Client: The target is PTS sugar transporter subunit IIA from Vibrionaceae: MVIQISGGRVIATMHEVMVKLQENRATLQAQVDDISILAAAKMLVVSGGSINWSISLETDENVQALSDATGIAAKE

The starting binder is this nanobody: EVQLLESGGGEVQPGGSLRLSCAASGFTFSSYLMSWYRQAPGKQREWVSTIITEEYTLVAESVKGRFTISRDNAKNTLYLQMSSLRAEDTAVYYCARDDPRVFIGGQQSGDVWGQGTLVTVKP

Structure prediction before any mutation:
Amino acid sequence: MVIQISGGRVIATMHEVMVKLQENRATLQAQVDDISILAAAKMLVVSGGSINWSISLETDENVQALSDATGIAAKE
Amino acid sequence: EVQLLESGGGEVQPGGSLRLSCAASGFTFSSYLMSWYRQAPGKQREWVSTIITEEYTLVAESVKGRFTISRDNAKNTLYLQMSSLRAEDTAVYYCARDDPRVFIGGQQSGDVWGQGTLVTVKP
Repeated sequence: MVIQISGGRVIATMHEVMVKLQENRATLQAQVDDISILAAAKMLVVSGGSINWSISLETDENVQALSDATGIAAKE
Repeated sequence: EVQLLESGGGEVQPGGSLRLSCAASGFTFSSYLMSWYRQAPGKQREWVSTIITEEYTLVAESVKGRFTISRDNAKNTLYLQMSSLRAEDTAVYYCARDDPRVFIGGQQSGDVWGQGTLVTVKP
């Protein structure tokens, strides 16, 4: 599943999430066990790995798409 | 004008506690991630903690279980509750505003910074 955001794109599966940031040419990666999806804030948050990071998902549609692709339920 | 003003620093004995405050003005406080950073003499500034929502925070491993970040959006104030303080926690502590679009812990990503408040943990 590929989800477009204004600063790049999110590539999500049942196992992992990758975020490709166009401006920095950076790739961020996380196992789905380390992600949280915040519905009200519209954010993907990663903790538990070696690096903590977060990105804005911008829209409720992107929150839902990420939740569906990963099987991780969004939190409020 | 966008401003951040830290307070609450001082001298404390090992094992002691302090609460730092950061008063924010000139922007919509609730729309931003807010962070604490610190810089010990002769060292690089390091990330301490970031608050995403009142209920979701990120914290550096070196202070996990000892420091708690919080915010009061009605008062435009960020807090850092420090406990079980150690000599290595001696540093100038900075409040910073971070962009919610992308945040990467361990980097100096803040776009607005306070002047800092000194915390000294006596040997």

What does the site look like?

Consultant: The binder's CDR3 loop runs along a target strand, making backbone hydrogen bonds with target Asn52, Ser54 and Ser56, while its side chains meet target Leu21, Leu28 and Ile55. CDR2 covers a patch around target Leu38 and Val45, and the binder's framework residue Trp47 rests against target Asn52. Numbering is sequential along each chain, with no antibody scheme. All structures and binding effects here are computed, and none is measured.

Client: With the starting design as the reference, what does the mutation F103L do?

Consultant: Binder Phe103, in CDR3, pairs its backbone with that of target Ser54. The variant ranks far lower, and no reliable bound arrangement emerges for it. Leucine offers the same backbone groups, so the ring may help hold the loop in shape, though the contacts do not show how.

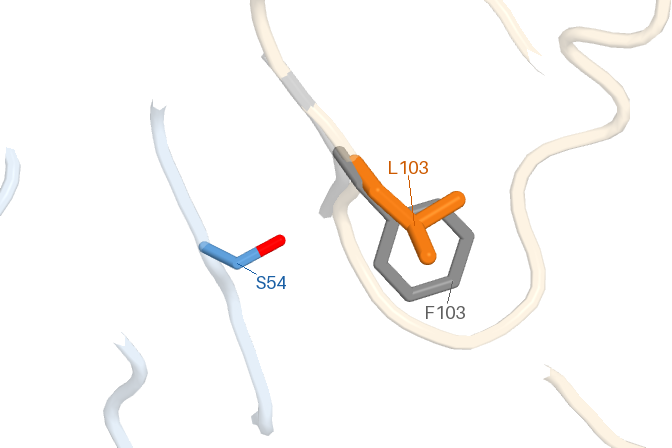
F103L beside target Ser54, with the old side chain in gray, the new one in orange and the target in blue. The close-ups each come from a single predicted structure, whose polar contacts are dashed; a bond that most other predictions lack is treated as absent in the text.

Client: What about R101L, in the same loop?

Consultant: Binder Arg101 makes a backbone hydrogen bond with target Ser56. Leucine here is expected to reduce affinity greatly, and the binder's placement becomes uncertain. A hydrophobic side chain may be a poor substitute for a long, charged one in these surroundings.

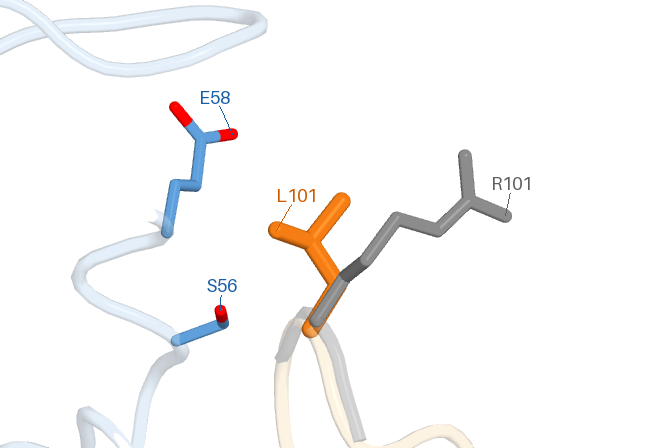
R101L with target Ser56 and Glu58.

Client: And Y56T, over in CDR2?

Consultant: Binder Tyr56 hydrogen-bonds to target Ser36 and lies against target Ser36, Leu38 and Val45. This variant is predicted to bind more tightly and becomes the reference. Threonine gives up target Ser36 but keeps the hydrophobic contacts. Meanwhile binder Leu58 reaches target Trp53, and binder Val59 gains a backbone hydrogen bond to target Asn52. The smaller residue probably lets CDR2 settle into a better fit.

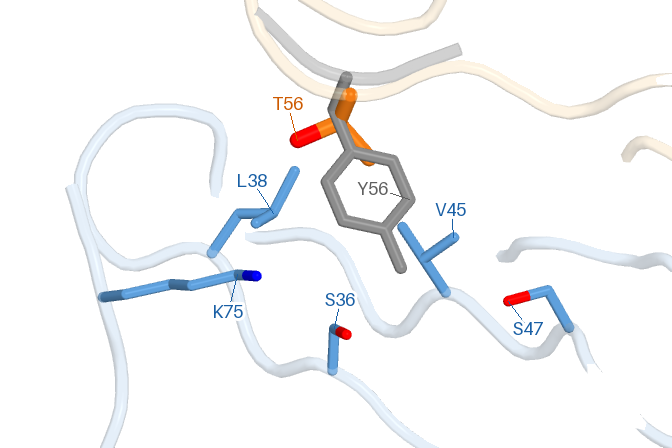
Y56T among target residues including Ser36, Leu38 and Val45.

Client: How do T56S and L58T fare together?

Consultant: Binder Thr56 touches target Leu38 and Val45, and binder Leu58 touches target Asn52 and Trp53. The pair is predicted to be very harmful, leaving no trustworthy model of the complex. Both mutations remove nonpolar surface, which may matter over this patch, but their effects cannot be separated.

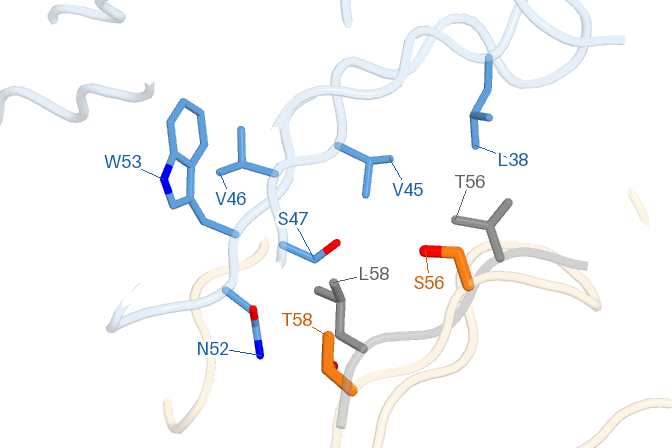
T56S and L58T near target Leu38, Val45, Asn52 and Trp53.

Client: What happens with R101G and V102L?

Consultant: Binder Arg101 bonds to the backbone of target Ser56, while binder Val102 sits against target Leu21 and Ile55. This variant ranks far below the reference. Glycine keeps the backbone bond, and leucine keeps target Ile55 but loses target Leu21. Glycine could make the loop too flexible, although this variant alone cannot assign the blame.

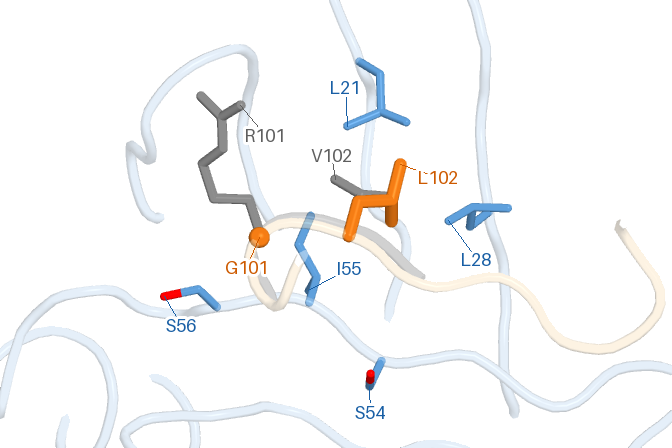
R101G and V102L with target Leu21, Ile55 and Ser56.

Client: What about V59N with V102I?

Consultant: Binder Val59 has its backbone hydrogen bond to target Asn52, and binder Val102 contacts target Leu21 and Ile55. Together the mutations are expected to enhance affinity, and both enter the reference. The new residues keep the same partners, so the contacts do not explain the gain. Isoleucine may fill the hydrophobic space more fully, or asparagine may suit its surroundings better; neither can take sole credit.

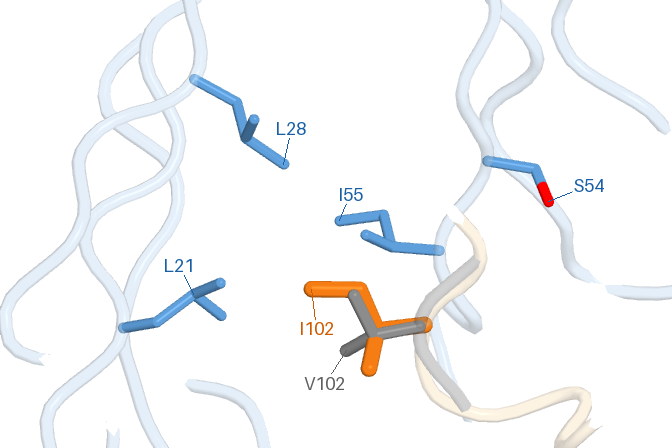
V102I with target Leu21, Leu28, Ser54 and Ile55.

Client: And D99N with G105A?

Consultant: In CDR3, binder Asp99 has no lasting contact with the target, and binder Gly105 pairs with the backbone of target Asn52. The combination is predicted to be harmless but no better, so the reference stays. The new asparagine also finds no steady partner. Alanine keeps the backbone bond and adds packing against target Asn52, while binder Leu58 loses target Trp53. Those changes may offset each other.

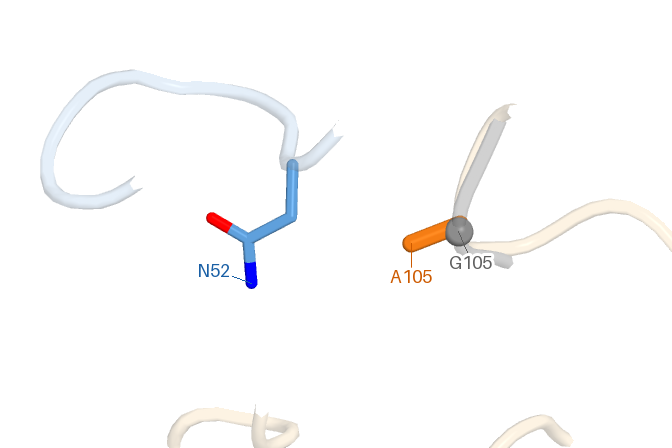
G105A beside target Asn52.

Client: What does L58W do?

Consultant: Binder Leu58 lies against target Asn52 and Trp53. With tryptophan there, the binder is predicted to bind much more weakly. The ring keeps those partners, touches target Val45 and hydrogen-bonds to target Ser47, and binder Leu33 now meets target Met43. However, binder Trp47 loses target Asn52, and binder Thr56 loses target Leu38 and Val45. The bulky residue seems to win its contacts by displacing its neighbours.

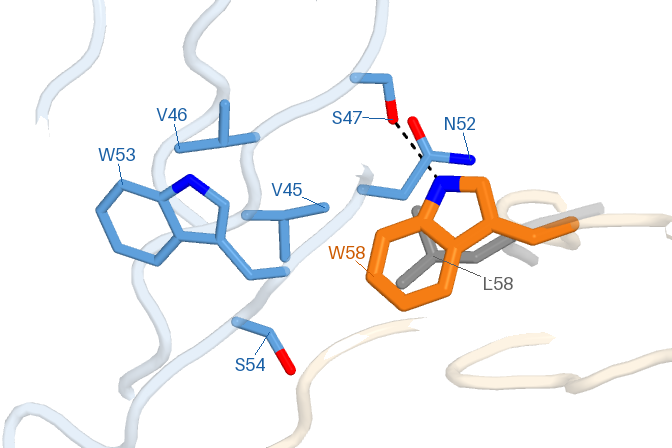
L58W with target Val45, Ser47, Asn52 and Trp53.

Client: How about L33H and R101F?

Consultant: Binder Leu33, in CDR1, only grazes target Ser54, and binder Arg101 has its backbone bond to target Ser56. The variant ranks far lower and cannot be placed on the target with confidence. That fits the idea that binder position 101 disfavors hydrophobic residues, but the histidine could also be responsible.

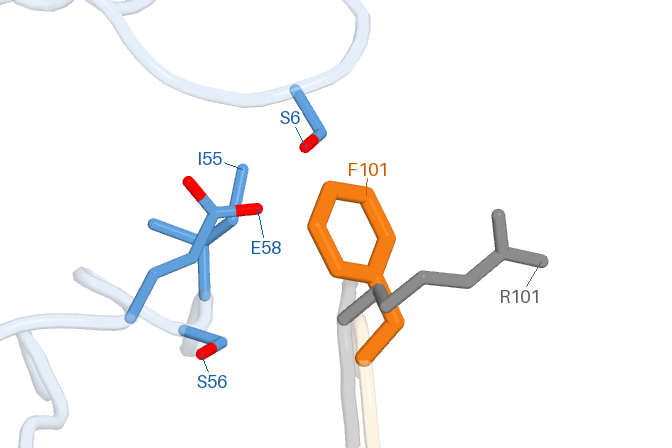
R101F near target Ser6, Ile55, Ser56 and Glu58.

Client: And I52V?

Consultant: Binder Ile52, in CDR2, rests on target Met43 and Val45. The variant ranks about level with the reference and is not carried forward. Valine reaches both of the same residues, which suggests that isoleucine's extra carbon contributes little.

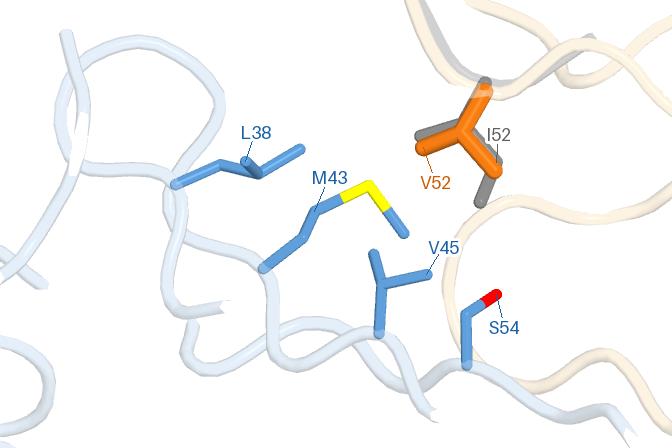
I52V with target Leu38, Met43, Val45 and Ser54.

Client: What comes of P100R?

Consultant: Binder Pro100, in CDR3, shares a backbone hydrogen bond with target Ser56. The mutation is predicted to be helpful, and this variant becomes the reference. In place of that bond, arginine hydrogen-bonds to the backbone of target Ala41 and lies against target Met43. Its build probably suits the spot: a long aliphatic stem can pack against methionine while the tip donates a hydrogen bond.

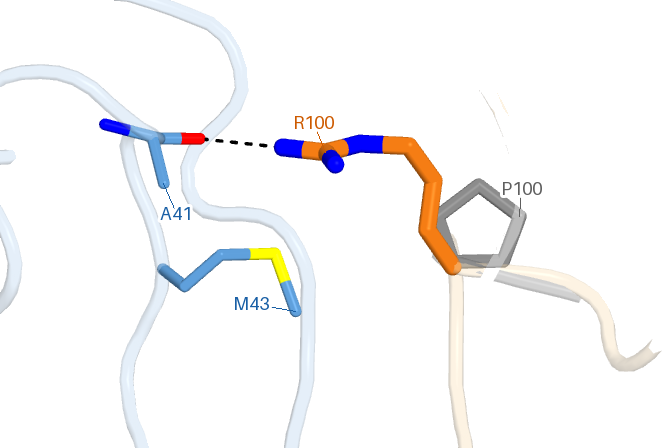
P100R with target Ala41 and Met43.

Client: How does L58Y compare with that reference?

Consultant: Binder Leu58 now contacts target Val45, Asn52 and Trp53. Tyrosine is expected to reduce affinity sharply. It touches target Val45, Ser47 and Asn52 and hydrogen-bonds to the backbone of target Val46 and Trp53, while binder Leu33 gains target Met43. Yet binder Trp47, Ile52 and Thr56 lose target Asn52, Met43 and Leu38, respectively. As with tryptophan, new hydrogen bonds apparently cannot repay the disturbed packing around a large ring.

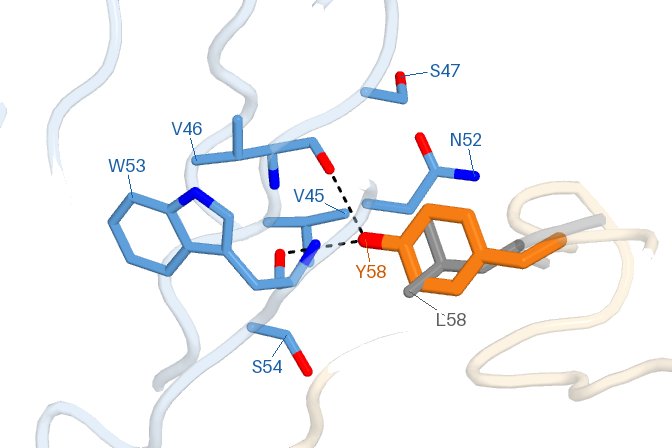
L58Y among target Val45, Val46, Ser47, Asn52 and Trp53.

Client: What about R100F?

Consultant: Binder Arg100 engages target Met43 and the backbone of target Ala41. The variant is predicted to bind far more weakly. Phenylalanine leaves both partners and leans on target Ser56, and binder Leu58 loses target Trp53. The ring cannot donate arginine's hydrogen bond, so size alone seems insufficient here.

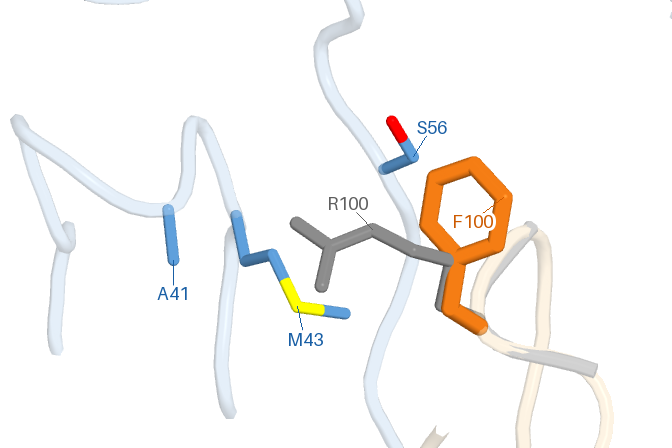
R100F with target Ala41, Met43 and Ser56.

Client: And L33I with R101Q?

Consultant: Binder Leu33 brushes target Ser54, and binder Arg101 pairs with the backbone of target Ser56. This variant ranks lower, so the reference holds. Isoleucine makes the same marginal contact. Glutamine keeps the backbone pairing and adds hydrogen bonds to target Glu58 and the backbone of target Ser6. The contacts do not account for the drop; the lost positive charge or the altered branching in CDR1 might.

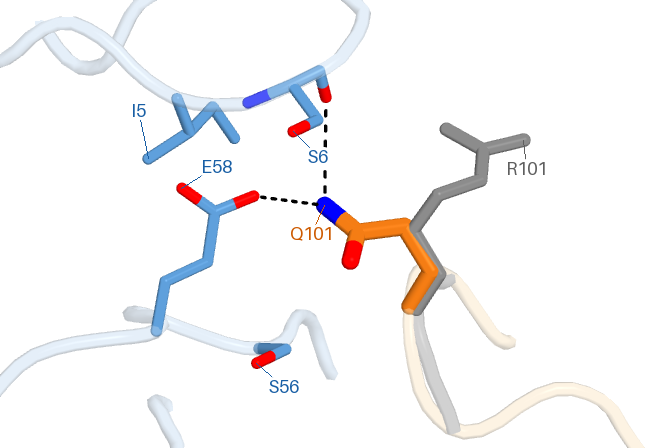
R101Q with target Ile5, Ser6, Ser56 and Glu58.

Client: What do I52Y and I102V do together?

Consultant: Binder Ile52 touches target Met43 and Val45, and binder Ile102 touches target Leu21 and Ile55. The pair is predicted to be strongly harmful. Valine keeps the same partners, while tyrosine adds target Leu38 and Ser54, hydrogen-bonding to the latter. Elsewhere, binder Leu58 loses target Trp53 and binder Arg100 loses target Met43. Crowding by tyrosine is a plausible cause, though the return to valine may contribute.

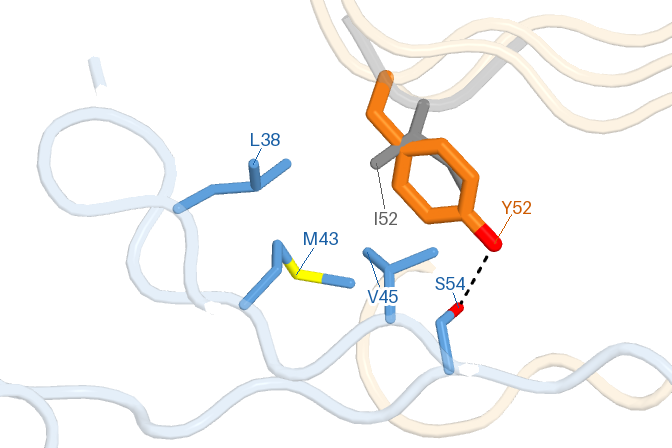
I52Y with target Leu38, Met43, Val45 and Ser54.

Client: What about L33V on its own?

Consultant: Binder Leu33 has only its glancing contact with target Ser54. The variant ranks far lower. Valine makes no persistent contact with the target, but so small a loss hardly explains the result. Leucine may instead support the binder's own loops, which would also mean that the earlier mutations at this position could have hurt their variants.

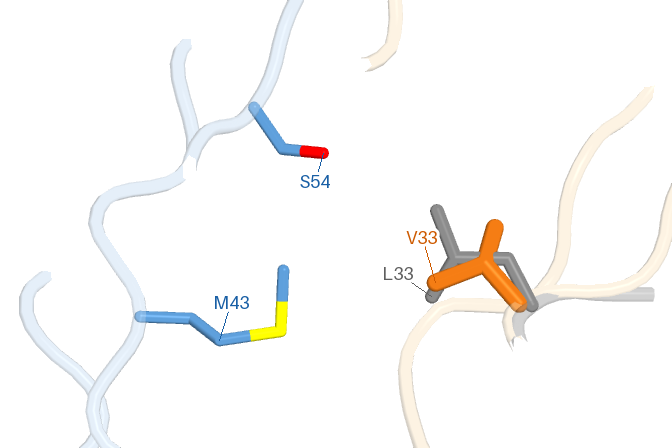
L33V near target Met43 and Ser54.

Client: How does F103L fare in the current reference?

Consultant: Binder Phe103 still shares a backbone hydrogen bond with target Ser54. Leucine is again expected to reduce affinity greatly, with no dependable bound structure. The same result in two backgrounds strengthens the inference that the phenylalanine side chain matters, even though its evident link to the target is through the backbone.

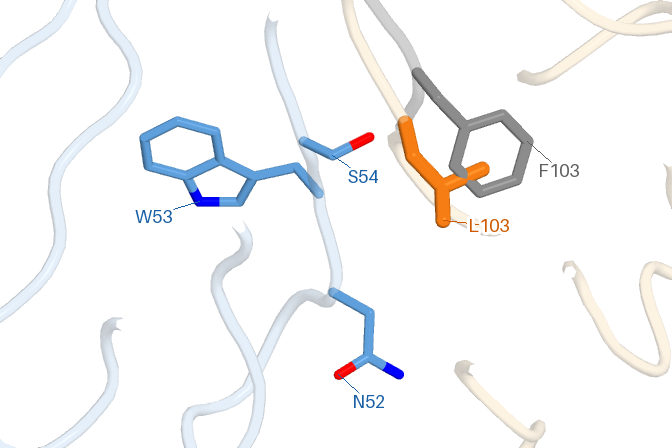
F103L, laid onto the earlier design's pose, with target Asn52, Trp53 and Ser54.

Client: And I102L?

Consultant: Binder Ile102 sits against target Leu21 and Ile55. The variant ranks about the same, and the reference keeps isoleucine. Leucine retains target Ile55 and loses target Leu21, so this position seems to allow some variety in hydrophobic shape. That points to R101G as the likelier problem in its earlier pairing with V102L, although the background differs.

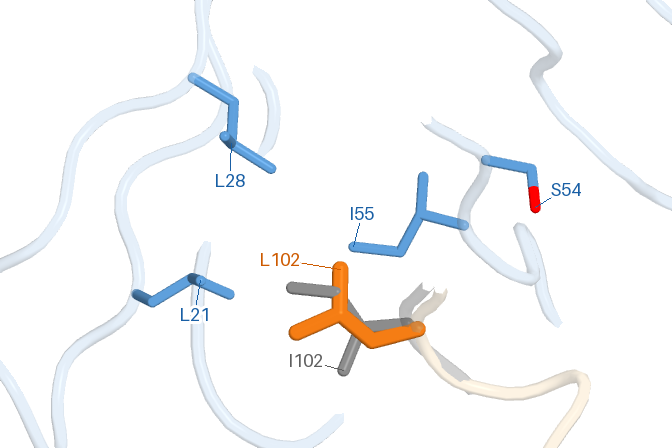
I102L with target Leu21, Leu28, Ser54 and Ile55.

Client: Which design is best overall?

Consultant: The one carrying Y56T, V59N, P100R and V102I. It ranks far higher than the start, and its interface is predicted with confidence. Its sequence is: EVQLLESGGGEVQPGGSLRLSCAASGFTFSSYLMSWYRQAPGKQREWVSTIITEETTLNAESVKGRFTISRDNAKNTLYLQMSSLRAEDTAVYYCARDDRRIFIGGQQSGDVWGQGTLVTVKP

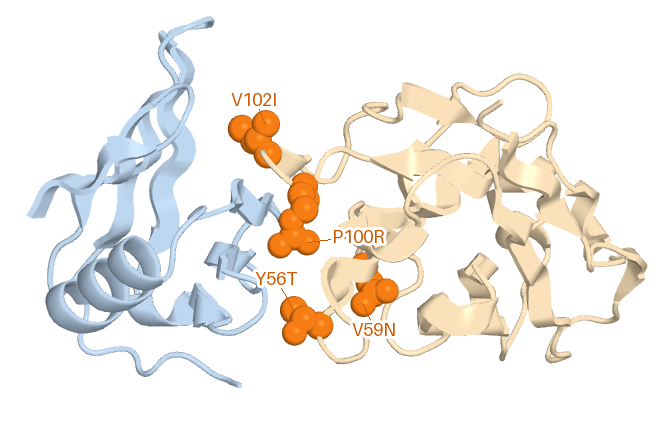
The whole final complex, with the target in pale blue, the binder in pale orange and the side chains that differ from the start as orange spheres.

Client: So what does this target want from a binder?

Consultant: The predictions favor a CDR3 whose backbone pairs with target Ser56, Ser54 and Asn52 through binder Arg101, Phe103 and Gly105. Between them, hydrophobic side chains meet the target: isoleucine or leucine at binder position 102 against target Ile55, and binder Ile104 against target Leu28. At binder position 100 they favor arginine, reaching target Ala41 and Met43.

In CDR2 they favor modest side chains over target Leu38, Met43, Val45 and Trp53: isoleucine or valine at binder position 52, threonine at 56 and leucine at 58. Binder Trp47 and Asn59 complete the contact with target Asn52.

They disfavor large rings in that CDR2 patch, even ones that add hydrogen bonds, and also shrinking binder Thr56 and Leu58 together. Binder Leu33, Arg101 and Phe103 are best kept, since every variant replacing one of them ranks lower, however little their side chains appear to touch the target.